Target, a 3'-5' exoribonuclease Rv2179c-like domain-containing protein from Hyphomicrobiales: MAQDTHAVTHVMVDIETLGTAPGSAILSIGAVAFDPFTEVLGEEAEWHISLHSCTAAGLTMDPSTLLWWLEQSDAARAATFKGRGAGNRLLFVLQEFSGWLSSVRSLYAPRIWAHGASFDPILLDAAYRAVGEKAPWDFRDLRDTRTIFDLAGISSLAEYRCANDVHHSALSDAKVQARAVGDAYRLLGLVKPEVAA

Starting nanobody: QVQLQESGGGLVQPGGSLRLSCAASGFTFSEYSMSWVRQAPGEGREWVSSIRIKTGFAYYADSVKGRFTIARDNVKNTLYLLMDSLKSDDTAVYYCARFAATPDGDESWGQGTQVTVSS

Co-folded model of the target and the binder:
């Protein structure tokens, strides 16, 4: 029963936003560490970001995205907006997220996954720039779940949702996506590379 | 009401050590993440370290990793920051903070405690 999970730790990141372009306000960040080879989830975190702090940093709100939020369930809006956009200041959340990532990522293969690698990490990078900080990842370590789901034949995430998950909770969605990536690894027969003792 | 009270700051030589304490009251301590944030003279506030109180999982800014240790005592509702190998760059007011999101408040802060590392 070796502790191989300490040697290989990927991170799944999901965000909730008020837009789809770089420079959009980030309302929440959900993240979960996981080992895709064992399908085990590890440390998790969720941050809610003050909308006022986003706009003070120059981030914007998109009308189409606002209208889309009006069409979502009461539970989804409540999970994301936390009583009219309550949350911590953008700068502190991004600093804390960077430290959390540094603490959970393995040195071996520090992969960061998103459900659309051209969305979550790109919008986060813009938010980091808006507060004068640097995003804490190398672009070469980014991974896109949509590619691996297509290869593995995963067409729906519904089966990976647990009973207590809330749709459009950034953390709950990140956990669903991480479970699905682990299953994709199993379905595709991906095996952990051997590491010399 | 949420109350956070820091103590333990002082003057120390480079390479020295200090232990900061933060007494917490007015909330269910075990249900939150707690943080240390510092502010050097003439600079903005910089996040230092956080701990999830329930599990004890701790994480650190790169500038202090390996030198600082965050800890908690759930019986005493007290947060600690053990600072070793102090450098002049560590001179700052250190604040205890609760950053867990709430509907009405995004953060609660203590009054701060001064740490001075004199060369």
């Amino acid at each position: 029963m070796a502790q191989d999970t300490h040697a290989v730790t990927h991170v799944m990141v999901d965000i909730e936003t008020l837009g789809t372009a770089p420079g959009s306000a980030i309302l929440s960040i959900g993240a979960v560490a996981f080992d895709p080879f064992t399908e085990v989830l590890g440390e998790e975190a969720e941050w809610h970001i003050s909308l006022h702090s986003c706009t003070a940093a120059g981030l914007t709100m998109d009308p189409s995205t606002l209208l889309w939020w009006l069409e979502q369930s009461d539970a989804a809006r409540a999970a994301t907006f936390k009583g009219r956009g309550a949350g911590n200041r953008l700068l502190f959340v991004l600093q804390e997220f960077s430290g959390w990532l540094s603490s959970v990522r393995s040195l071996y293969a520090p992969r960061i996954w998103a459900h659309g690698a051209s969305f979550d990490p790109i919008l986060l990078d813009a938010a980091y720039r808006a507060v004068g900080e640097k995003a804490p990842w190398d672009f070469r370590d980014l991974r896109d779940t949509r590619t691996i789901f297509d290869l593995a034949g995963i067409s729906s995430l519904a089966e990976y949702r647990c009973a207590n998950d809330v749709h459009h909770s950034a953390l709950s969605d990140a956990k669903v996506q991480a479970r699905a990536v682990g299953d994709a690894y199993r379905l595709l027969g991906l095996v952990k590379p051997e590491v010399a003792a | 009401q949420v109350q956070l009270q820091e103590s333990g700051g002082g003057l120390v030589q480079p390479g020295g050590s200090l232990r900061l304490s933060c007494a917490a009251s007015g909330f269910t301590f075990s249900e939150y993440s707690m943080s240390w944030v510092r502010q050097a003279p003439g600079e903005g506030r910089e996040w230092v370290s956080s701990i999830r109180i329930k599990t004890g999982f701790a994480y650190y800014a790169d500038s202090v990793k390996g030198r600082f240790t965050i800890a908690r005592d759930n019986v005493k509702n007290t947060l600690y920051l053990l600072m070793d190998s102090l450098k002049s760059d560590d001179t700052a007011v250190y604040y205890c903070a609760r950053f867990a999101a709430t509907p009405d408040g995004d953060e609660s802060w203590g009054q701060g405690t001064q740490v001075t590392v004199s060369s």

The site spanned target strand residues from Glu43 to His48, a loop around Asn88 and Arg89, and a helical face from Phe92 to Val104. The nanobody's framework lay against the helix, CDR2 bridged helix and strand, and CDR3 reached toward the loop. Numbering is sequential along each chain. All structures and outcomes here were computed, not measured.

Round 1, F57H/Y59S, ranked far lower than the start. In CDR2, Phe57 had rested against target Glu43 and Val104, while Tyr59 had hydrogen-bonded to target Glu96 and covered Gly99 and Trp100. The variant could not be placed reliably, perhaps because smaller, polar side chains could not replace the two large rings.

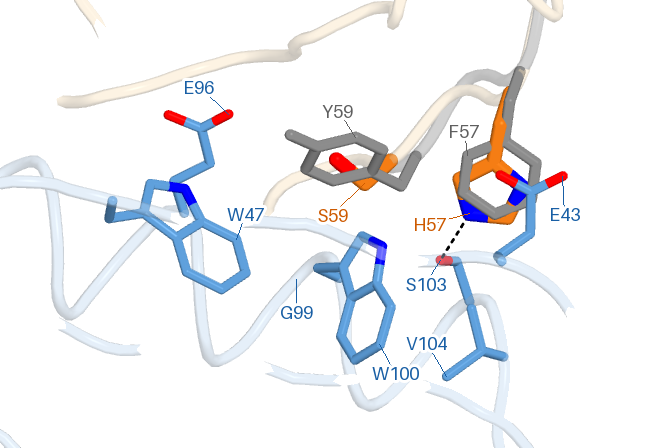
F57H/Y59S near target Glu43, Glu96 and Trp100, with old side chains gray, new ones orange and target residues blue. The close-ups each come from a single predicted structure, whose polar contacts are dashed; the description keeps to bonds found in a majority of the models.

In round 2, A101S/E107W in CDR3 was predicted to be harmful. Ser101 lost alanine's contact with target His48. Trp107 traded a salt bridge to target Arg89 for packing against Asn88 and Phe92, while binder Phe99 lost its own contact with Phe92. The indole may have competed for that surface.

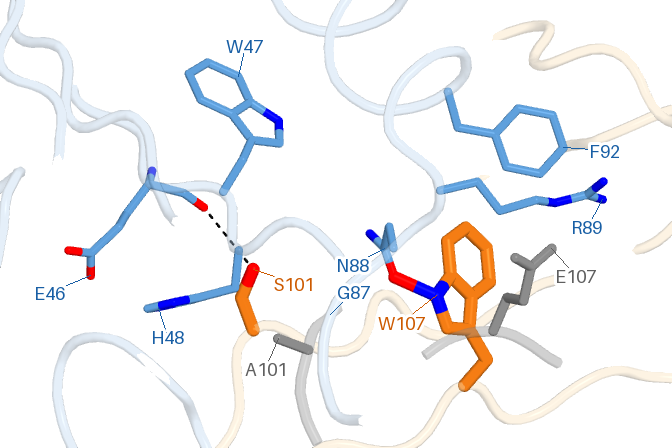
A101S/E107W beside target His48, Arg89 and Phe92.

Round 3 introduced P103A/D106G, which ranked higher and became the running best. In CDR3, Pro103 had only grazed the target loop, whereas Ala103 settled against target His48 and Lys82. Asp106 had lacked a stable partner; Gly106 brushed target Ala86, Gly87 and Asn88, and binder Glu107 gained contact with Asn88. A more flexible CDR3 may have fitted more closely.

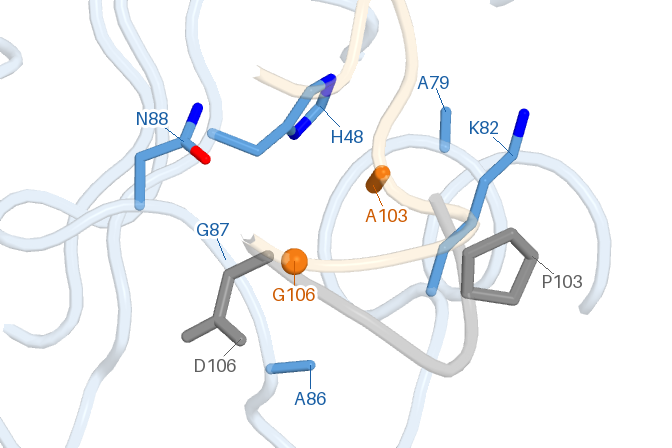
P103A/D106G with target His48, Lys82 and Asn88.

F57N/G105M, in round 4, ranked far below the running best. Binder Asn57 hydrogen-bonded to target Glu43 but gave up the ring's packing there and on Val104, possibly a poor exchange. In CDR3, Met105 lost glycine's light touch on target Ala86 and Gly87, and Glu107 no longer packed against target Arg89.

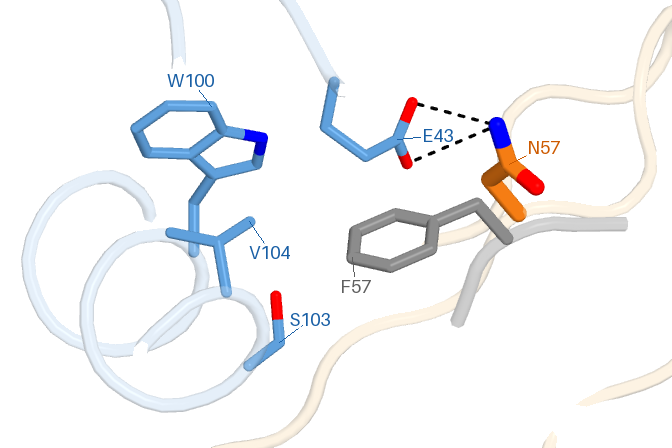
F57N near target Glu43 and Val104.

For round 5, F99N/D104Y was predicted to be very harmful. In CDR3, Phe99 had leaned on target Asn88 and Phe92, and Asp104 had skimmed target Lys82. Neither replacement held a contact. The pose shifted, and binder Glu107 lost its hydrogen bond to the backbone of target Arg89, suggesting that CDR3 had lost an anchor.

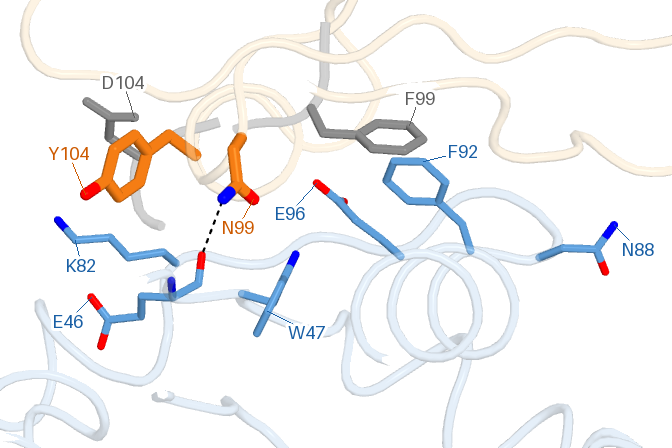
F99N/D104Y with target Lys82, Asn88 and Phe92.

Round 6, T102D/A103N, ranked lower. Binder Ala103 had met target His48 and Lys82, as had Thr102 more faintly, but neither new residue engaged the target consistently. These more polar side chains may have been better accommodated in water.

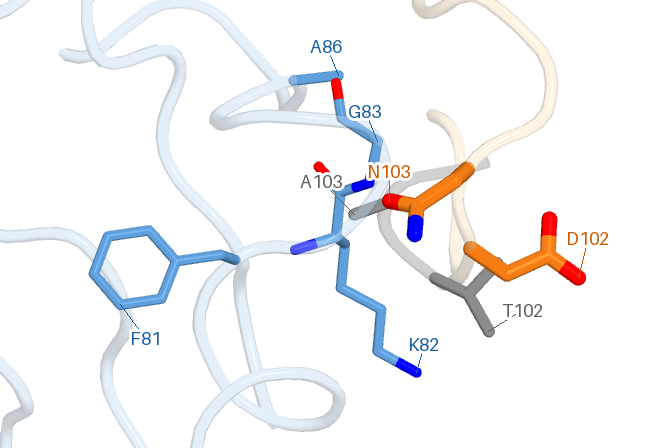
T102D/A103N beside target Phe81 and Lys82.

The round 7 pair, F99M/G106D, was predicted to be harmful. Binder Met99 reached target Asn88 but not Phe92, suggesting that a flexible chain substituted poorly for an aromatic ring. The restored Asp106 contacted target Ala86 and binder Phe57 gained target Ser103, but binder Glu107 lost its packing against target Arg89.

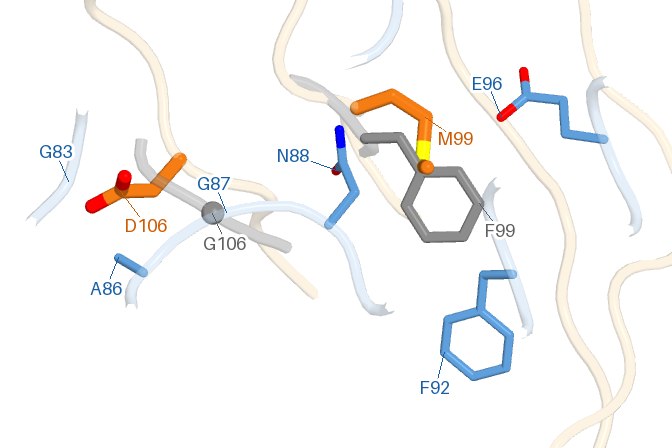
F99M/G106D near target Ala86, Asn88 and Phe92.

With Y59T/A103N, round 8 ranked far lower. No dependable pose emerged to show new contacts. Threonine at binder position 59 was probably too short to reproduce tyrosine's hydrogen bond to target Glu96, although the Ala103 that had met target His48 and Lys82 was replaced too.

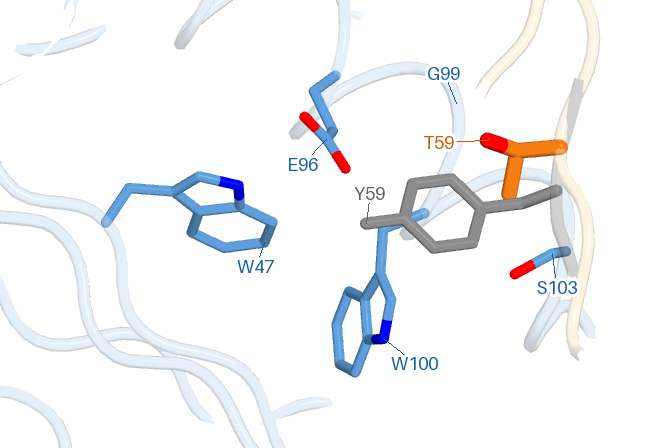
Y59T with target Glu96, Gly99 and Trp100.

Round 9 tested F57D/A103D, predicted to be very harmful. The binding geometry was left uncertain. Aspartate put a negative charge where binder Phe57 had lain against target Glu43, which could have caused repulsion. The second aspartate replaced the small CDR3 side chain beside target His48 and Lys82.

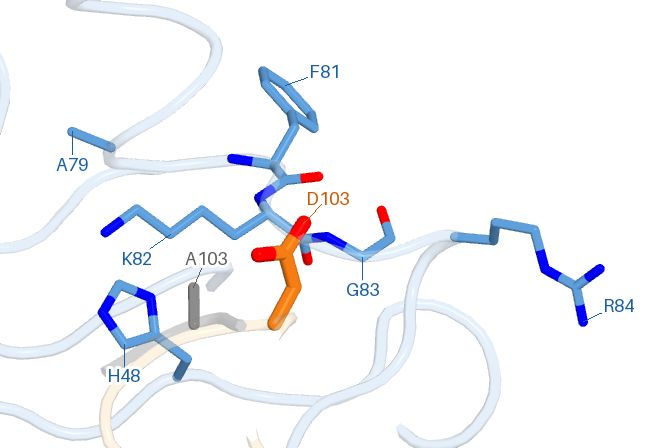
A103D on the earlier pose, near target His48 and Lys82.

F57R/T102E ranked far lower in round 10, with no trustworthy placement. Binder Arg57 might have paired with target Glu43, and binder Glu102 with target Lys82, which Thr102 had grazed. Complementary charges apparently could not make up for the ring's lost packing.

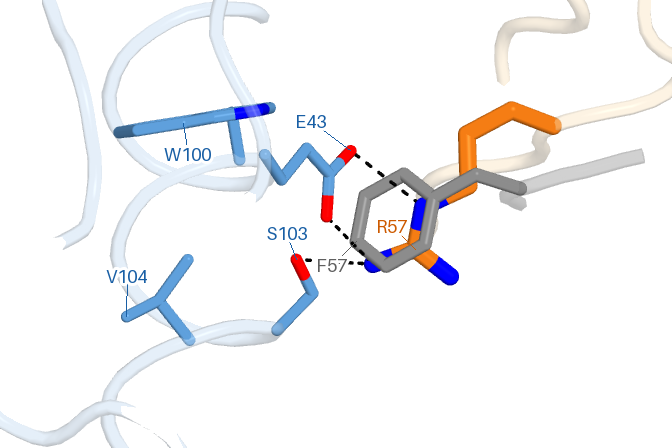
F57R beside target Glu43 and Val104.

In round 11, F57N/E107H ranked lower. The nanobody adopted a different pose, with Asn57 against target Ser103 instead of Glu43 and Val104. Binder His107 met the target's Trp47 and hydrogen-bonded to its Glu96. Losing both the ring and the salt bridge to target Arg89 may have released the original orientation.

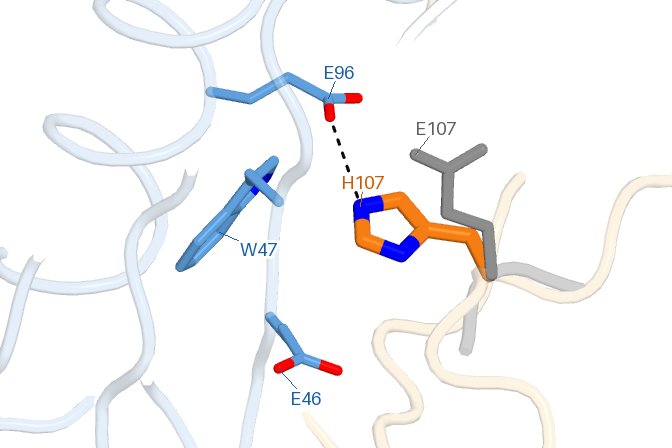
E107H in the new pose, with target Trp47 and Glu96.

Round 12, F99M/G106I, was predicted to be very harmful. In CDR3, Met99 only skimmed target Phe92 and Glu96, Ile106 found no lasting partner, and Glu107 lost its packing and backbone hydrogen bond at the target loop. This variant differed from round 7 only at position 106, so branched isoleucine seemed less well tolerated than aspartate alongside Met99.

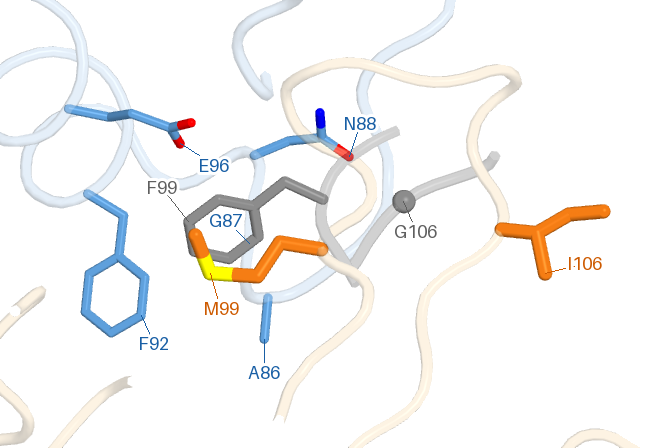
F99M/G106I near target Gly87, Asn88 and Phe92.

The CDR2 mutations R52M/I53P were predicted to be helpful in round 13 and joined the running best. Arg52 had hydrogen-bonded to the backbone of target Glu44; Met52 instead made a nonpolar contact with target Ala45. Position 53 had no stable contact before or after, though proline may have shaped CDR2. Binder Thr55 gained a hydrogen bond to target Glu43, Phe57 reached target Ser103, and Asp104 formed a backbone hydrogen bond with target Lys82. The gain could not be assigned to either mutation alone.

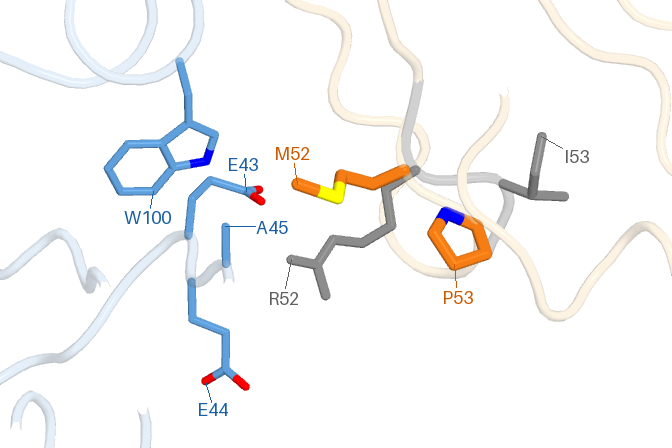
R52M/I53P beside target Glu43, Glu44 and Ala45.

Round 14 brought F99Y/E107P, which ranked far lower and gave no reliable pose. Tyrosine added a hydroxyl where binder Phe99 had met target Asn88 and Phe92. Proline removed the carboxylate that had paired with target Arg89, and may also have distorted CDR3.

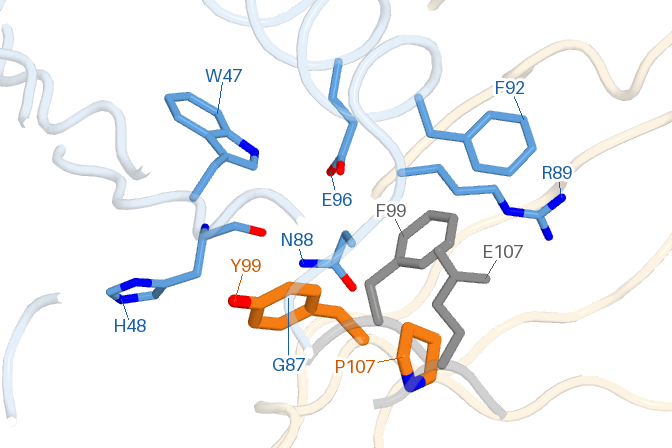
F99Y/E107P on the earlier pose, with target Arg89 and Phe92.

A103P/G105Q ranked higher in round 15 and was carried forward. Binder Ala103 had by then been touching target Lys82, whereas Pro103 lay against target His48 and Thr80. Binder Gln105 kept glycine's backbone hydrogen bond to target Gly87. Proline made fuller contact than it had at the start, perhaps because the intervening mutations had repositioned CDR3.

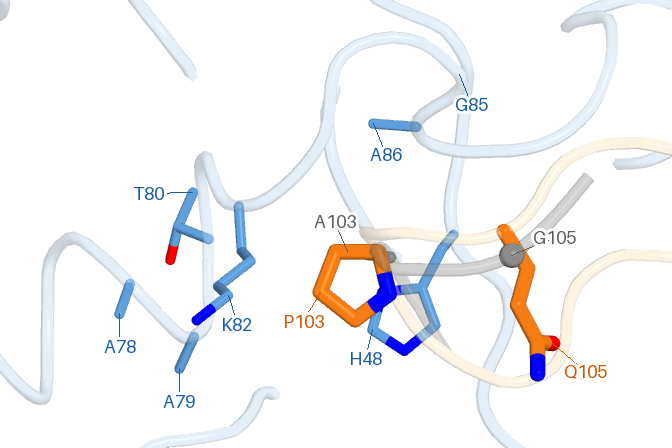
A103P/G105Q near target His48, Thr80 and Lys82.

In round 16, F57Y/Y59N was predicted to be very harmful, and the complex could not be modelled with confidence. Binder Phe57 had nestled among target Glu43, Trp100, Ser103 and Val104, where an added hydroxyl may not have fitted. Binder Asn59 probably lacked the reach to bond with target Glu96 while covering the helix.

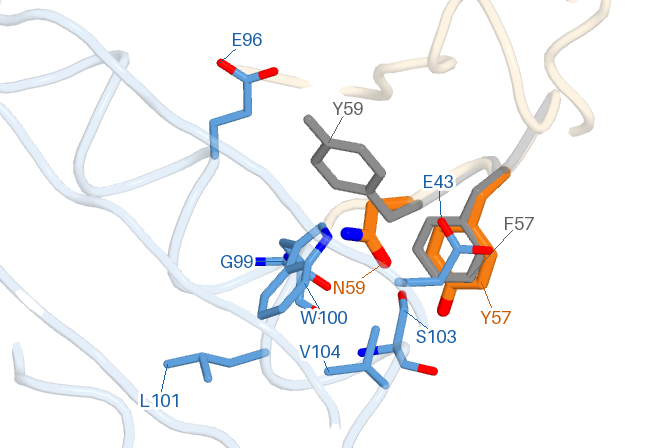
F57Y/Y59N on the earlier pose, with target Glu43, Glu96 and Trp100.

Round 17, P103A/Q105E, ranked lower. Binder Ala103 exchanged proline's contacts with target His48 and Thr80 for one with Lys82, while binder Glu105 retained the backbone bond to target Gly87. Reduced packing was a plausible cause, although the added charge could also have mattered.

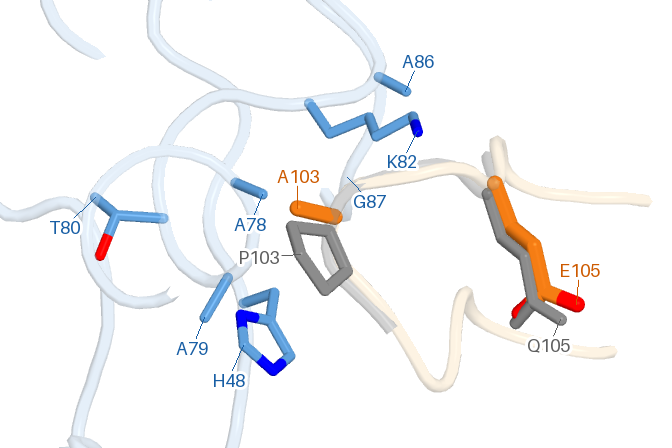
P103A/Q105E beside target His48, Thr80 and Gly87.

The best design came from round 15 and ranked far higher than the start. It carried R52M/I53P/G105Q/D106G, with position 103 back at proline, and its interface was confidently predicted.

Final nanobody: QVQLQESGGGLVQPGGSLRLSCAASGFTFSEYSMSWVRQAPGEGREWVSSIMPKTGFAYYADSVKGRFTIARDNVKNTLYLLMDSLKSDDTAVYYCARFAATPDQGESWGQGTQVTVSS

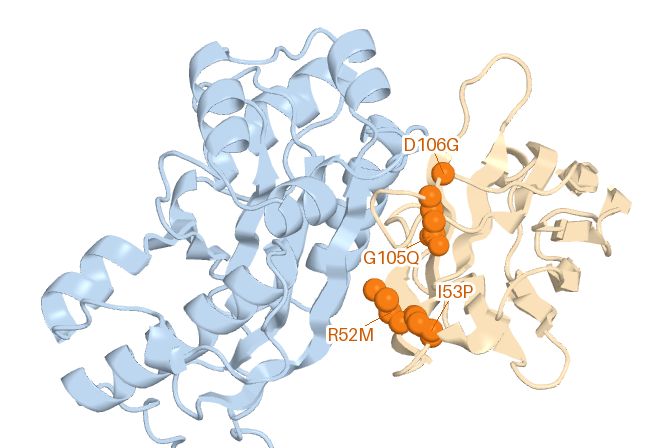
The final complex, with the target pale blue, the binder pale orange and side chains that differ from the start as orange spheres.

Overall, the predictions favored aromatic binder residues along the target helix: Phe57 against Trp100 and Val104, Tyr59 bonded to Glu96, and Phe99 on Phe92. They also favored an acidic Glu107 facing target Arg89. Framework Val37, Arg45 and Trp109 surrounded target Phe92, and framework Trp47 lay along the helix, though none of these was varied. Around that core, the preferred binder had Met52 with Pro53 by the target strand, glycine at 106, and Pro103 with Gln105 in a CDR3 whose backbone bonded to the target loop.

The predictions argued against polar or charged replacements at binder position 57, short side chains at 59, replacing Phe99 or Glu107, asparagine or aspartate at 103, and bulk at 106. Because mutations always came in pairs, each single-position preference remained an inference.